# Mutations in a minibinder designed against a molybdopterin synthase subunit

The target was the molybdopterin synthase sulfur carrier subunit from Secundilactobacillus.

Target sequence: MQLHVKLFAMLQEQLGDVIVVSVPEQPTADQIKQAIADASPNLRQVIGTARIAVNQEFTASGPLDVGTDDEIALIPPVSGG

Starting binder sequence: MDELLRALSRVLNEEEYQEAVYKVRSIEALAEQARREAEAGKREPARTTAKYAVILIREFEEFLEEVLA

Folding the sequences together gives this model.
């Protein structure tokens, strides 16, 4: 399935407001992050420390029940100083 | 929030302190983005960004309750 992932902070500056990625149905947060990292290898470290949120709630581990009506966000930290 | 992190460095171990820094900087990044979006007149994006910042603040409070208990 294709997810539209809203980007924030430095990810938004480098990749735009939204990135579209292909993931399995009921993907884990790690699978979503991996798909984004595969599309943007130069940002893999930042994406690895970032967190996935669904409908304004940060996810736990495990499969996520997401569909096209859900808001998906990847929230990076400011790291490295 | 630098004063808060400085105070926490005196009571938290290295792993706890690094997690505190991570959480604080994430809050700061979202607050800055919400500010920029609001100044640009992007009401809905600013509202969404601010809500994520609030969620991070809540998680930070819970984190502090655990490590300072």
């Amino acid at each position: 399935m294709q997810l539209h992932v809203k980007l924030f902070a430095m990810l938004q500056e480098q990749l735009g407001d939204v990135i579209v990625v292909s993931v399995p149905e009921q993907p884990t947060a790690d699978q979503i992050k991996q798909a984004i990292a595969d599309a943007s290898p130069n940002l893999r470290q930042v994406i690895g420390t970032a967190r996935i949120a669904v409908n304004q709630e940060f996810t736990a581990s495990g499969p996520l029940d997401v569909g096209t009506d859900d808001e998906i966000a990847l929230i990076p930290p400011v790291s490295g100083g | 929030m630098d004063e808060l992190l400085r105070a926490l460095s005196r009571v938290l171990n290295e792993e706890e302190y690094q997690e505190a820094v991570y959480k604080v900087r994430s809050i700061e990044a979202l607050a800055e983005q919400a500010r920029r979006e609001a100044e640009a007149g992007k009401r809905e994006p600013a509202r969404t960004t601010a809500k994520y910042a609030v969620i991070l603040i809540r998680e930070f409070e819970e984190f502090l309750e655990e490590v300072l208990a």

All structures and binding outcomes below were predicted from modeled interfaces, and none was measured.

## 1. R25->L, Y52->T

With R25->L in helix 2 and Y52->T in helix 3, the binder was predicted to bind worse. Neither this variant nor the starting design could be placed reliably on the target, so no contacts explained the loss. The starting sequence remained the working design.

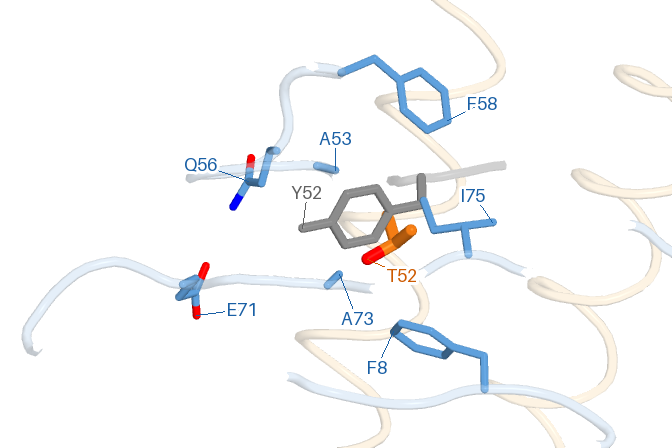
Binder Y52->T is shown near target residues including F8, Q56, E71 and I75, with the old side chain gray, the new one orange and target residues blue. Dashes in these pictures mark polar contacts in a single prediction; the discussion ignores those that don't recur across predictions.

## 2. A29->I, K51->R, I55->V

Once the binder acquired A29->I in helix 2 and K51->R and I55->V in helix 3, the complex was expected to be about as stable as before. Its geometry remained uncertain, and the mutations were not retained.

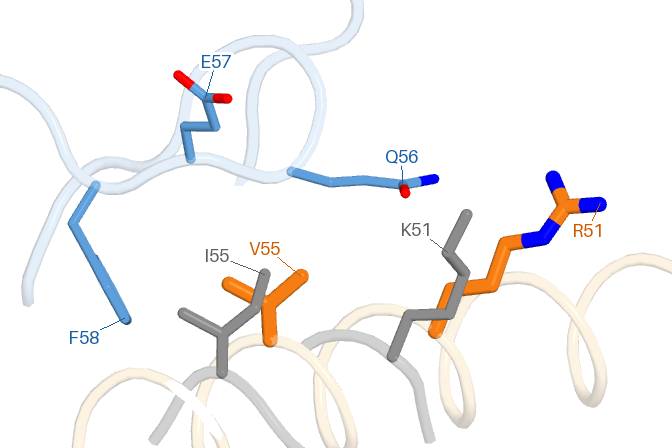
Binder I55->V and K51->R are shown with target Q56, E57 and F58.

## 3. S26->Q, A29->M, L30->F, K51->R

Under S26->Q, A29->M, L30->F and K51->R, predicted binding was far better, and a well-defined binding mode emerged. On binder helix 2, Q26 hydrogen-bonded to target R51 and the backbone of P76 while resting against V78. Binder M29 met target A9, and binder F30 lay against target F8, I75 and P76. On helix 3, binder R51 contacted target Q56.

The aromatic ring plausibly suited the nonpolar patch, and glutamine could reach polar partners too distant for serine. No single mutation could be credited, however, and all four entered the working design.

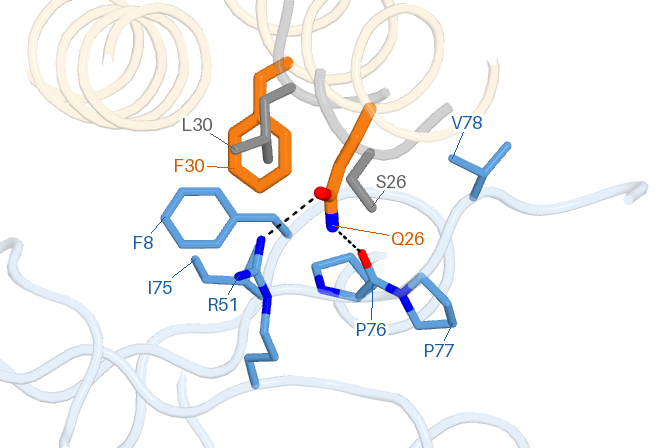
Binder S26->Q and L30->F are shown with target F8, R51 and I75 through V78.

## 4. I55->V, E59->D

Applied to helix 3, I55->V and E59->D were predicted to benefit binding. Valine preserved the contacts of isoleucine with target Q56 and F58. Aspartate kept the salt bridge to target R51 and added packing against F58, although binder Q26 lost its hydrogen bond to that arginine. The shorter side chains may have let the helix settle closer to target F58. Both were carried forward.

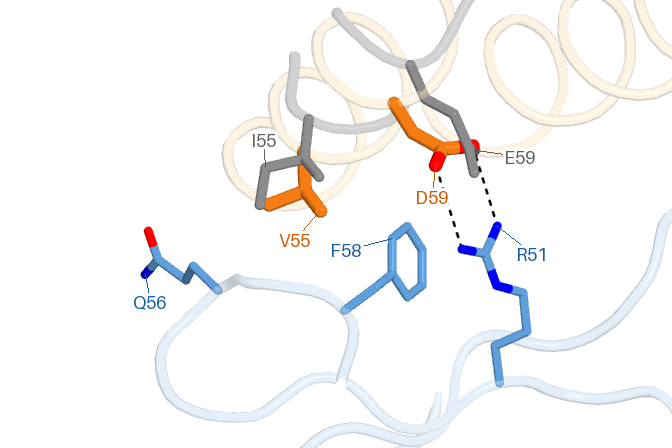
Binder I55->V and E59->D are shown with target R51, Q56 and F58.

## 5. E14->P, E37->Q, K42->R

With E14->P, E37->Q and K42->R, the modeled binder held the target more firmly. In helix 2, binder E37 had only grazed target Q12, whereas Q37 hydrogen-bonded to it. Binder Q33 gave up its own bond to target Q12 and leaned on A9 instead. In the binder loop, R42 formed a salt bridge with target D17, where lysine had made no lasting contact.

Position 14, in helix 2, had no steady partner before or after. The new polar pairings were therefore the likelier explanation, though untested separately. All three mutations were kept.

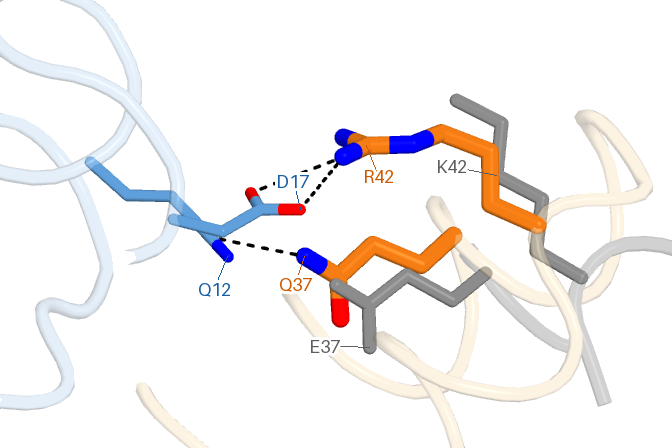
Binder E37->Q and K42->R are shown with target Q12 and D17.

## 6. R42->M, T49->I

With R42->M and T49->I in place, the binder was predicted to bind far worse. Uncharged methionine lost the loop's salt bridge to target D17, and binder Q33 and Q37 lost their respective contacts with target A9 and Q12. In helix 3, isoleucine packed against target F8, which threonine had only brushed, but this apparently could not offset the losses. The working design was unchanged.

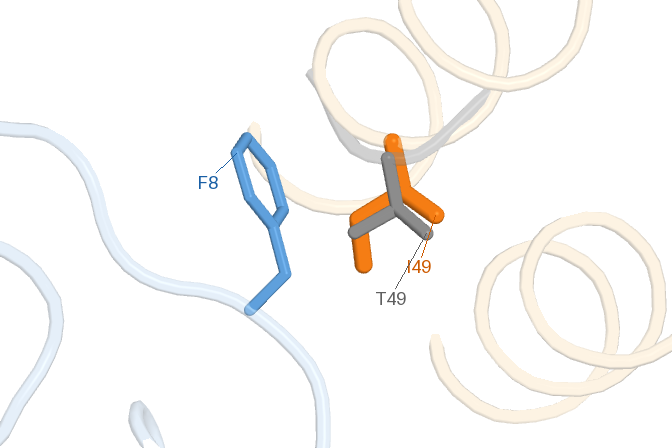
Binder T49->I is shown with target F8.

## 7. Y22->H, R25->M, L56->V, D59->R

After the binder acquired Y22->H, R25->M, L56->V and D59->R, the complex was expected to be far less stable, and no reliable arrangement was found. In the working design, Y22 of helix 2 lay against target P77 and V78 and hydrogen-bonded to the V78 backbone. Binder R25 also touched target V78, while binder L56 and D59 in helix 3 covered target F58.

D59->R put a positive charge where a salt bridge to target R51 had been. Repulsion was thus a plausible contributor, though inseparable from the other changes. The variant was discarded.

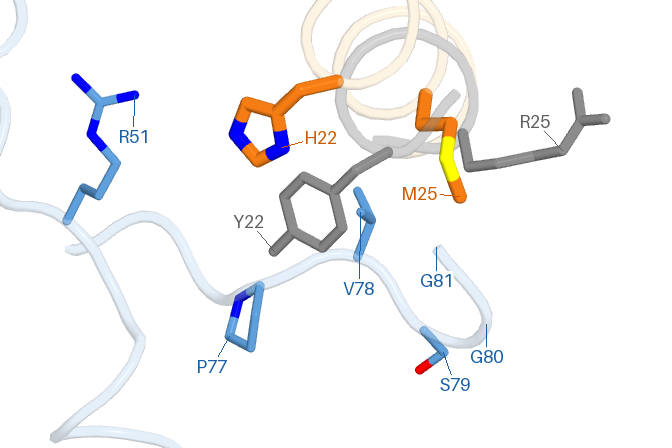
Binder R25->M and Y22->H are shown with target R51 and P77 through G81.

## 8. Y22->F, F30->K, R51->E, R58->E

Under Y22->F, F30->K, R51->E and R58->E, computed binding was far worse, and the binder's placement became uncertain. F30->K introduced a charge where the ring had covered nonpolar target F8, I75 and P76. Y22->F removed the hydroxyl that probably bonded to the target V78 backbone. Both binder arginines had engaged target Q56, R51 by packing and R58 by a hydrogen bond to its backbone. Any of these changes could have contributed, and none was kept.

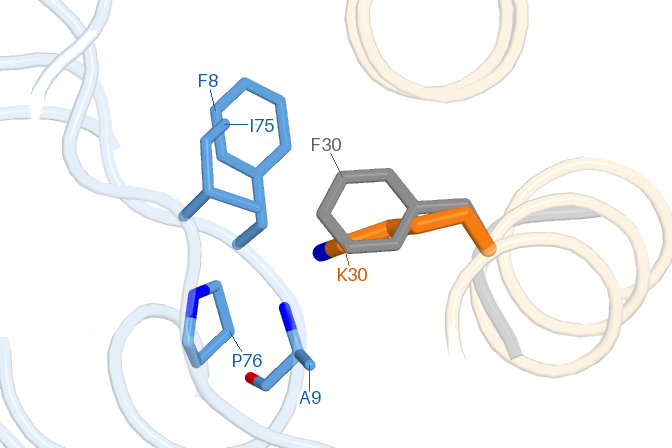
Binder F30->K is shown with target F8, A9, I75 and P76, with the variant superimposed on the earlier design's pose.

## 9. I57->V

Applied alone, I57->V was predicted to be roughly neutral for binding. Neither side chain at this helix 3 position engaged the target persistently, consistent with the lost methyl group mattering little. The working design kept I57.

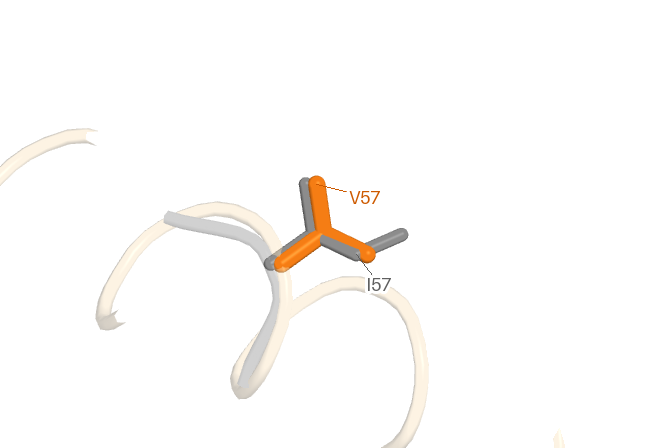
Binder I57->V is shown, with no target residue near enough to draw.

## 10. E15->D

With E15->D, the modeled binder held the target about as firmly. The mutation shortened a helix 2 side chain while preserving its charge, and neither residue had a stable target partner. E15 was retained.

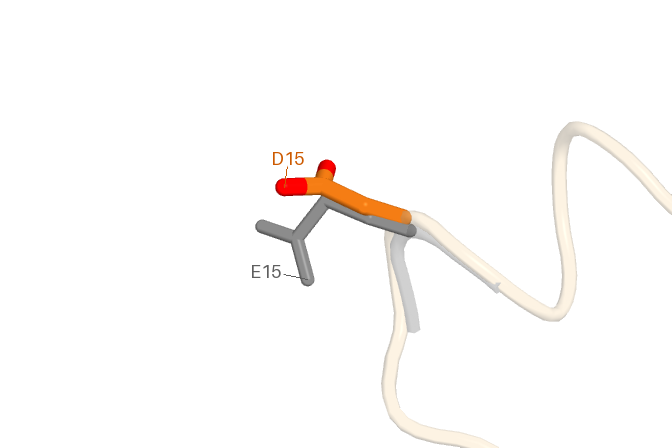
Binder E15->D is shown, with no target residue within drawing range.

## 11. T48->F

Predicted affinity after T48->F was reduced. Threonine, in helix 3, had rested on target F8, and phenylalanine additionally reached target K6 and E71. The broader contact did not itself explain the loss, although the ring may have crowded the site or shielded those charged residues from water. The working design kept T48.

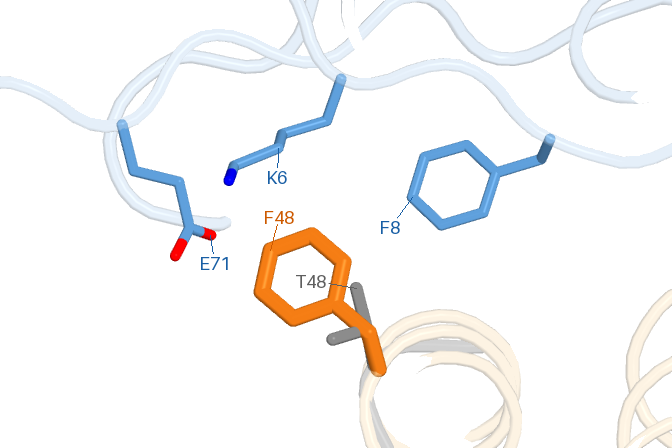
Binder T48->F is shown with target K6, F8 and E71.

## 12. Q33->D

With Q33->D in place, the binder was predicted to bind better. Glutamine at this helix 2 position had packed against target A9, whereas aspartate hydrogen-bonded to the A9 backbone. A short carboxylate side chain is a good acceptor for a backbone amide, and this bond apparently outweighed the nearby negative charge of target E13. The mutation joined the working design.

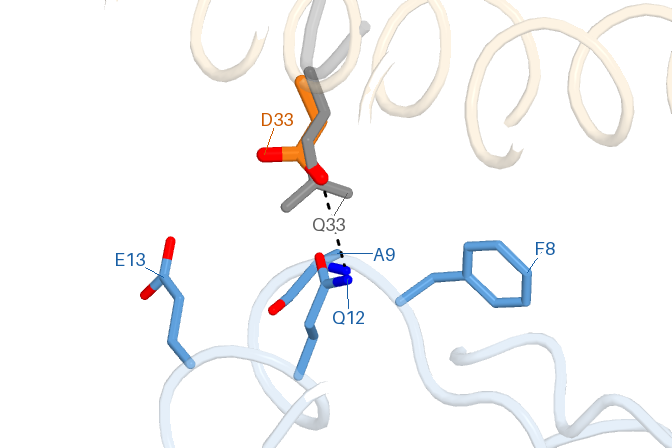
Binder Q33->D is shown with target F8, A9, Q12 and E13.

## 13. Q26->G, L56->Q, R58->K

Once the binder acquired Q26->G, L56->Q and R58->K, the complex was expected to be less stable. Glycine lost the hydrogen bond to the target P76 backbone, scarcely reached V78, and may also have loosened helix 2. Binder Q56 still met target F58, but with a more polar side chain. Binder K58 lacked even the marginal contact that R58 had by then with target Q56. The bond from binder D33 to target A9 also disappeared. The variant was set aside.

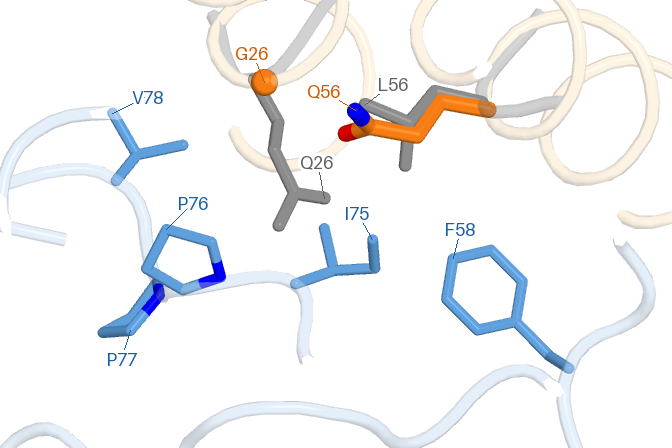
Binder Q26->G and L56->Q are shown with target F58 and I75 through V78.

## 14. M29->V, D33->R, Y52->L

Under M29->V, D33->R and Y52->L, predicted binding was far worse, leaving no dependable model of the complex. Binder Y52 had spanned target F8, Q56, E71, A73 and I75 and hydrogen-bonded to E71, a role that leucine seemed unlikely to fill. D33->R removed the acceptor for the target A9 backbone, and M29->V shortened a side chain that now rested on target V78. Their individual costs were unresolved, and none was adopted.

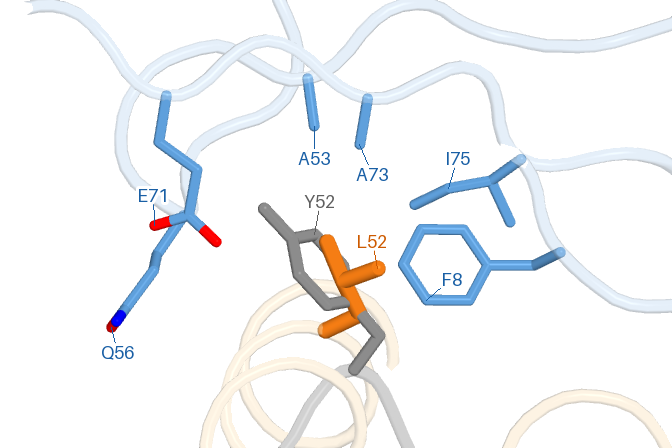
Binder Y52->L is shown with target F8, A53, Q56, E71, A73 and I75.

## 15. R25->F, Q37->Y

Applied to helix 2, R25->F and Q37->Y were predicted to be strongly detrimental to binding. Phenylalanine preserved the contact with target V78, and tyrosine kept the hydrogen bond to target Q12 while adding packing, so local contacts did not explain the drop. Elsewhere, binder M29 gained contact with target A9, while binder D33 lost both its bond to that residue and its proximity to target E13. The rings may have shifted the helix. The working design stood.

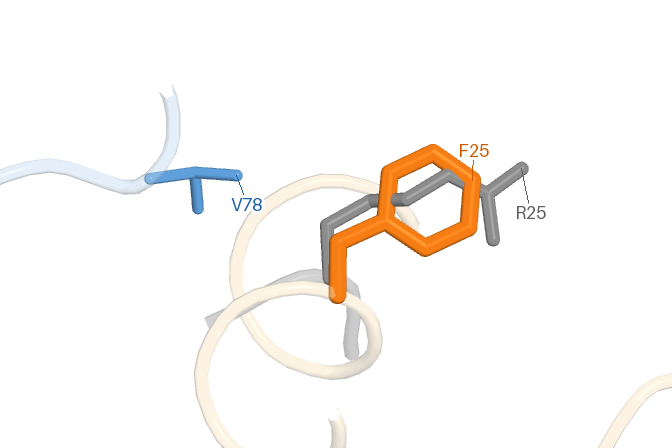
Binder R25->F is shown with target V78.

## 16. F30->L, L56->Y

With F30->L and L56->Y, the modeled binder held the target far less firmly. Leucine kept contact with target I75 but lost F8 and P76, while tyrosine reached target I75 as well as F58. Binder Y22 lost target P77 and the V78 backbone bond, both of which passed to binder Q26, and binder M29 gained target P76. Moving aromatic bulk from helix 2 to helix 3 apparently rearranged the interface unfavorably. Neither mutation was kept.

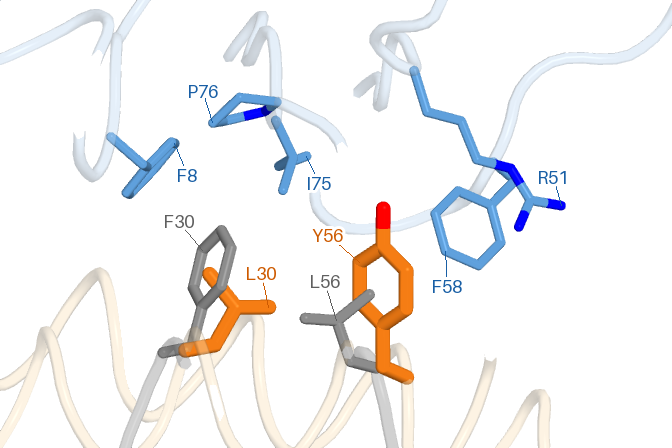
Binder F30->L and L56->Y are shown with target F8, R51, F58, I75 and P76.

## Final design and target preferences

Variant 12 was the best design overall, with a confidently modeled interface and far better predicted binding than the start. It carried E14->P, S26->Q, A29->M, L30->F, Q33->D, E37->Q, K42->R, K51->R, I55->V and E59->D.

Final binder sequence: MDELLRALSRVLNPEEYQEAVYKVRQIEMFAEDARRQAEAGRREPARTTARYAVVLIRDFEEFLEEVLA

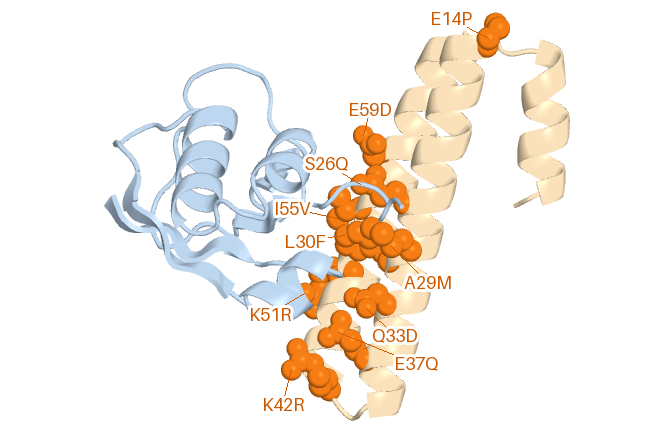
The final complex is shown with the target pale blue, the binder pale orange and side chains that differ from the start as orange spheres.

The predictions favored an aromatic center, with binder F30 and Y52 covering target F8 and I75, beside aliphatic binder V55 and L56 on target F58. Around it, they favored hydrogen bonds to the target backbone: binder Y22 to V78, Q26 to P76 and D33 to A9, the last being the only gain traced to a single mutation. The preferred polar partners were an amide at binder position 37 for target Q12, arginine at 42 for target D17, and a short acid at 59 for target R51.

The predictions disfavored phenylalanine at binder position 48, despite its added contacts. With less certain attribution, they also disfavored variants that replaced the rings at 30 or 52, placed positive charge at 30, 33 or 59, removed the side chain at 26 or the charge at 42, or added rings at 25 and 37 together.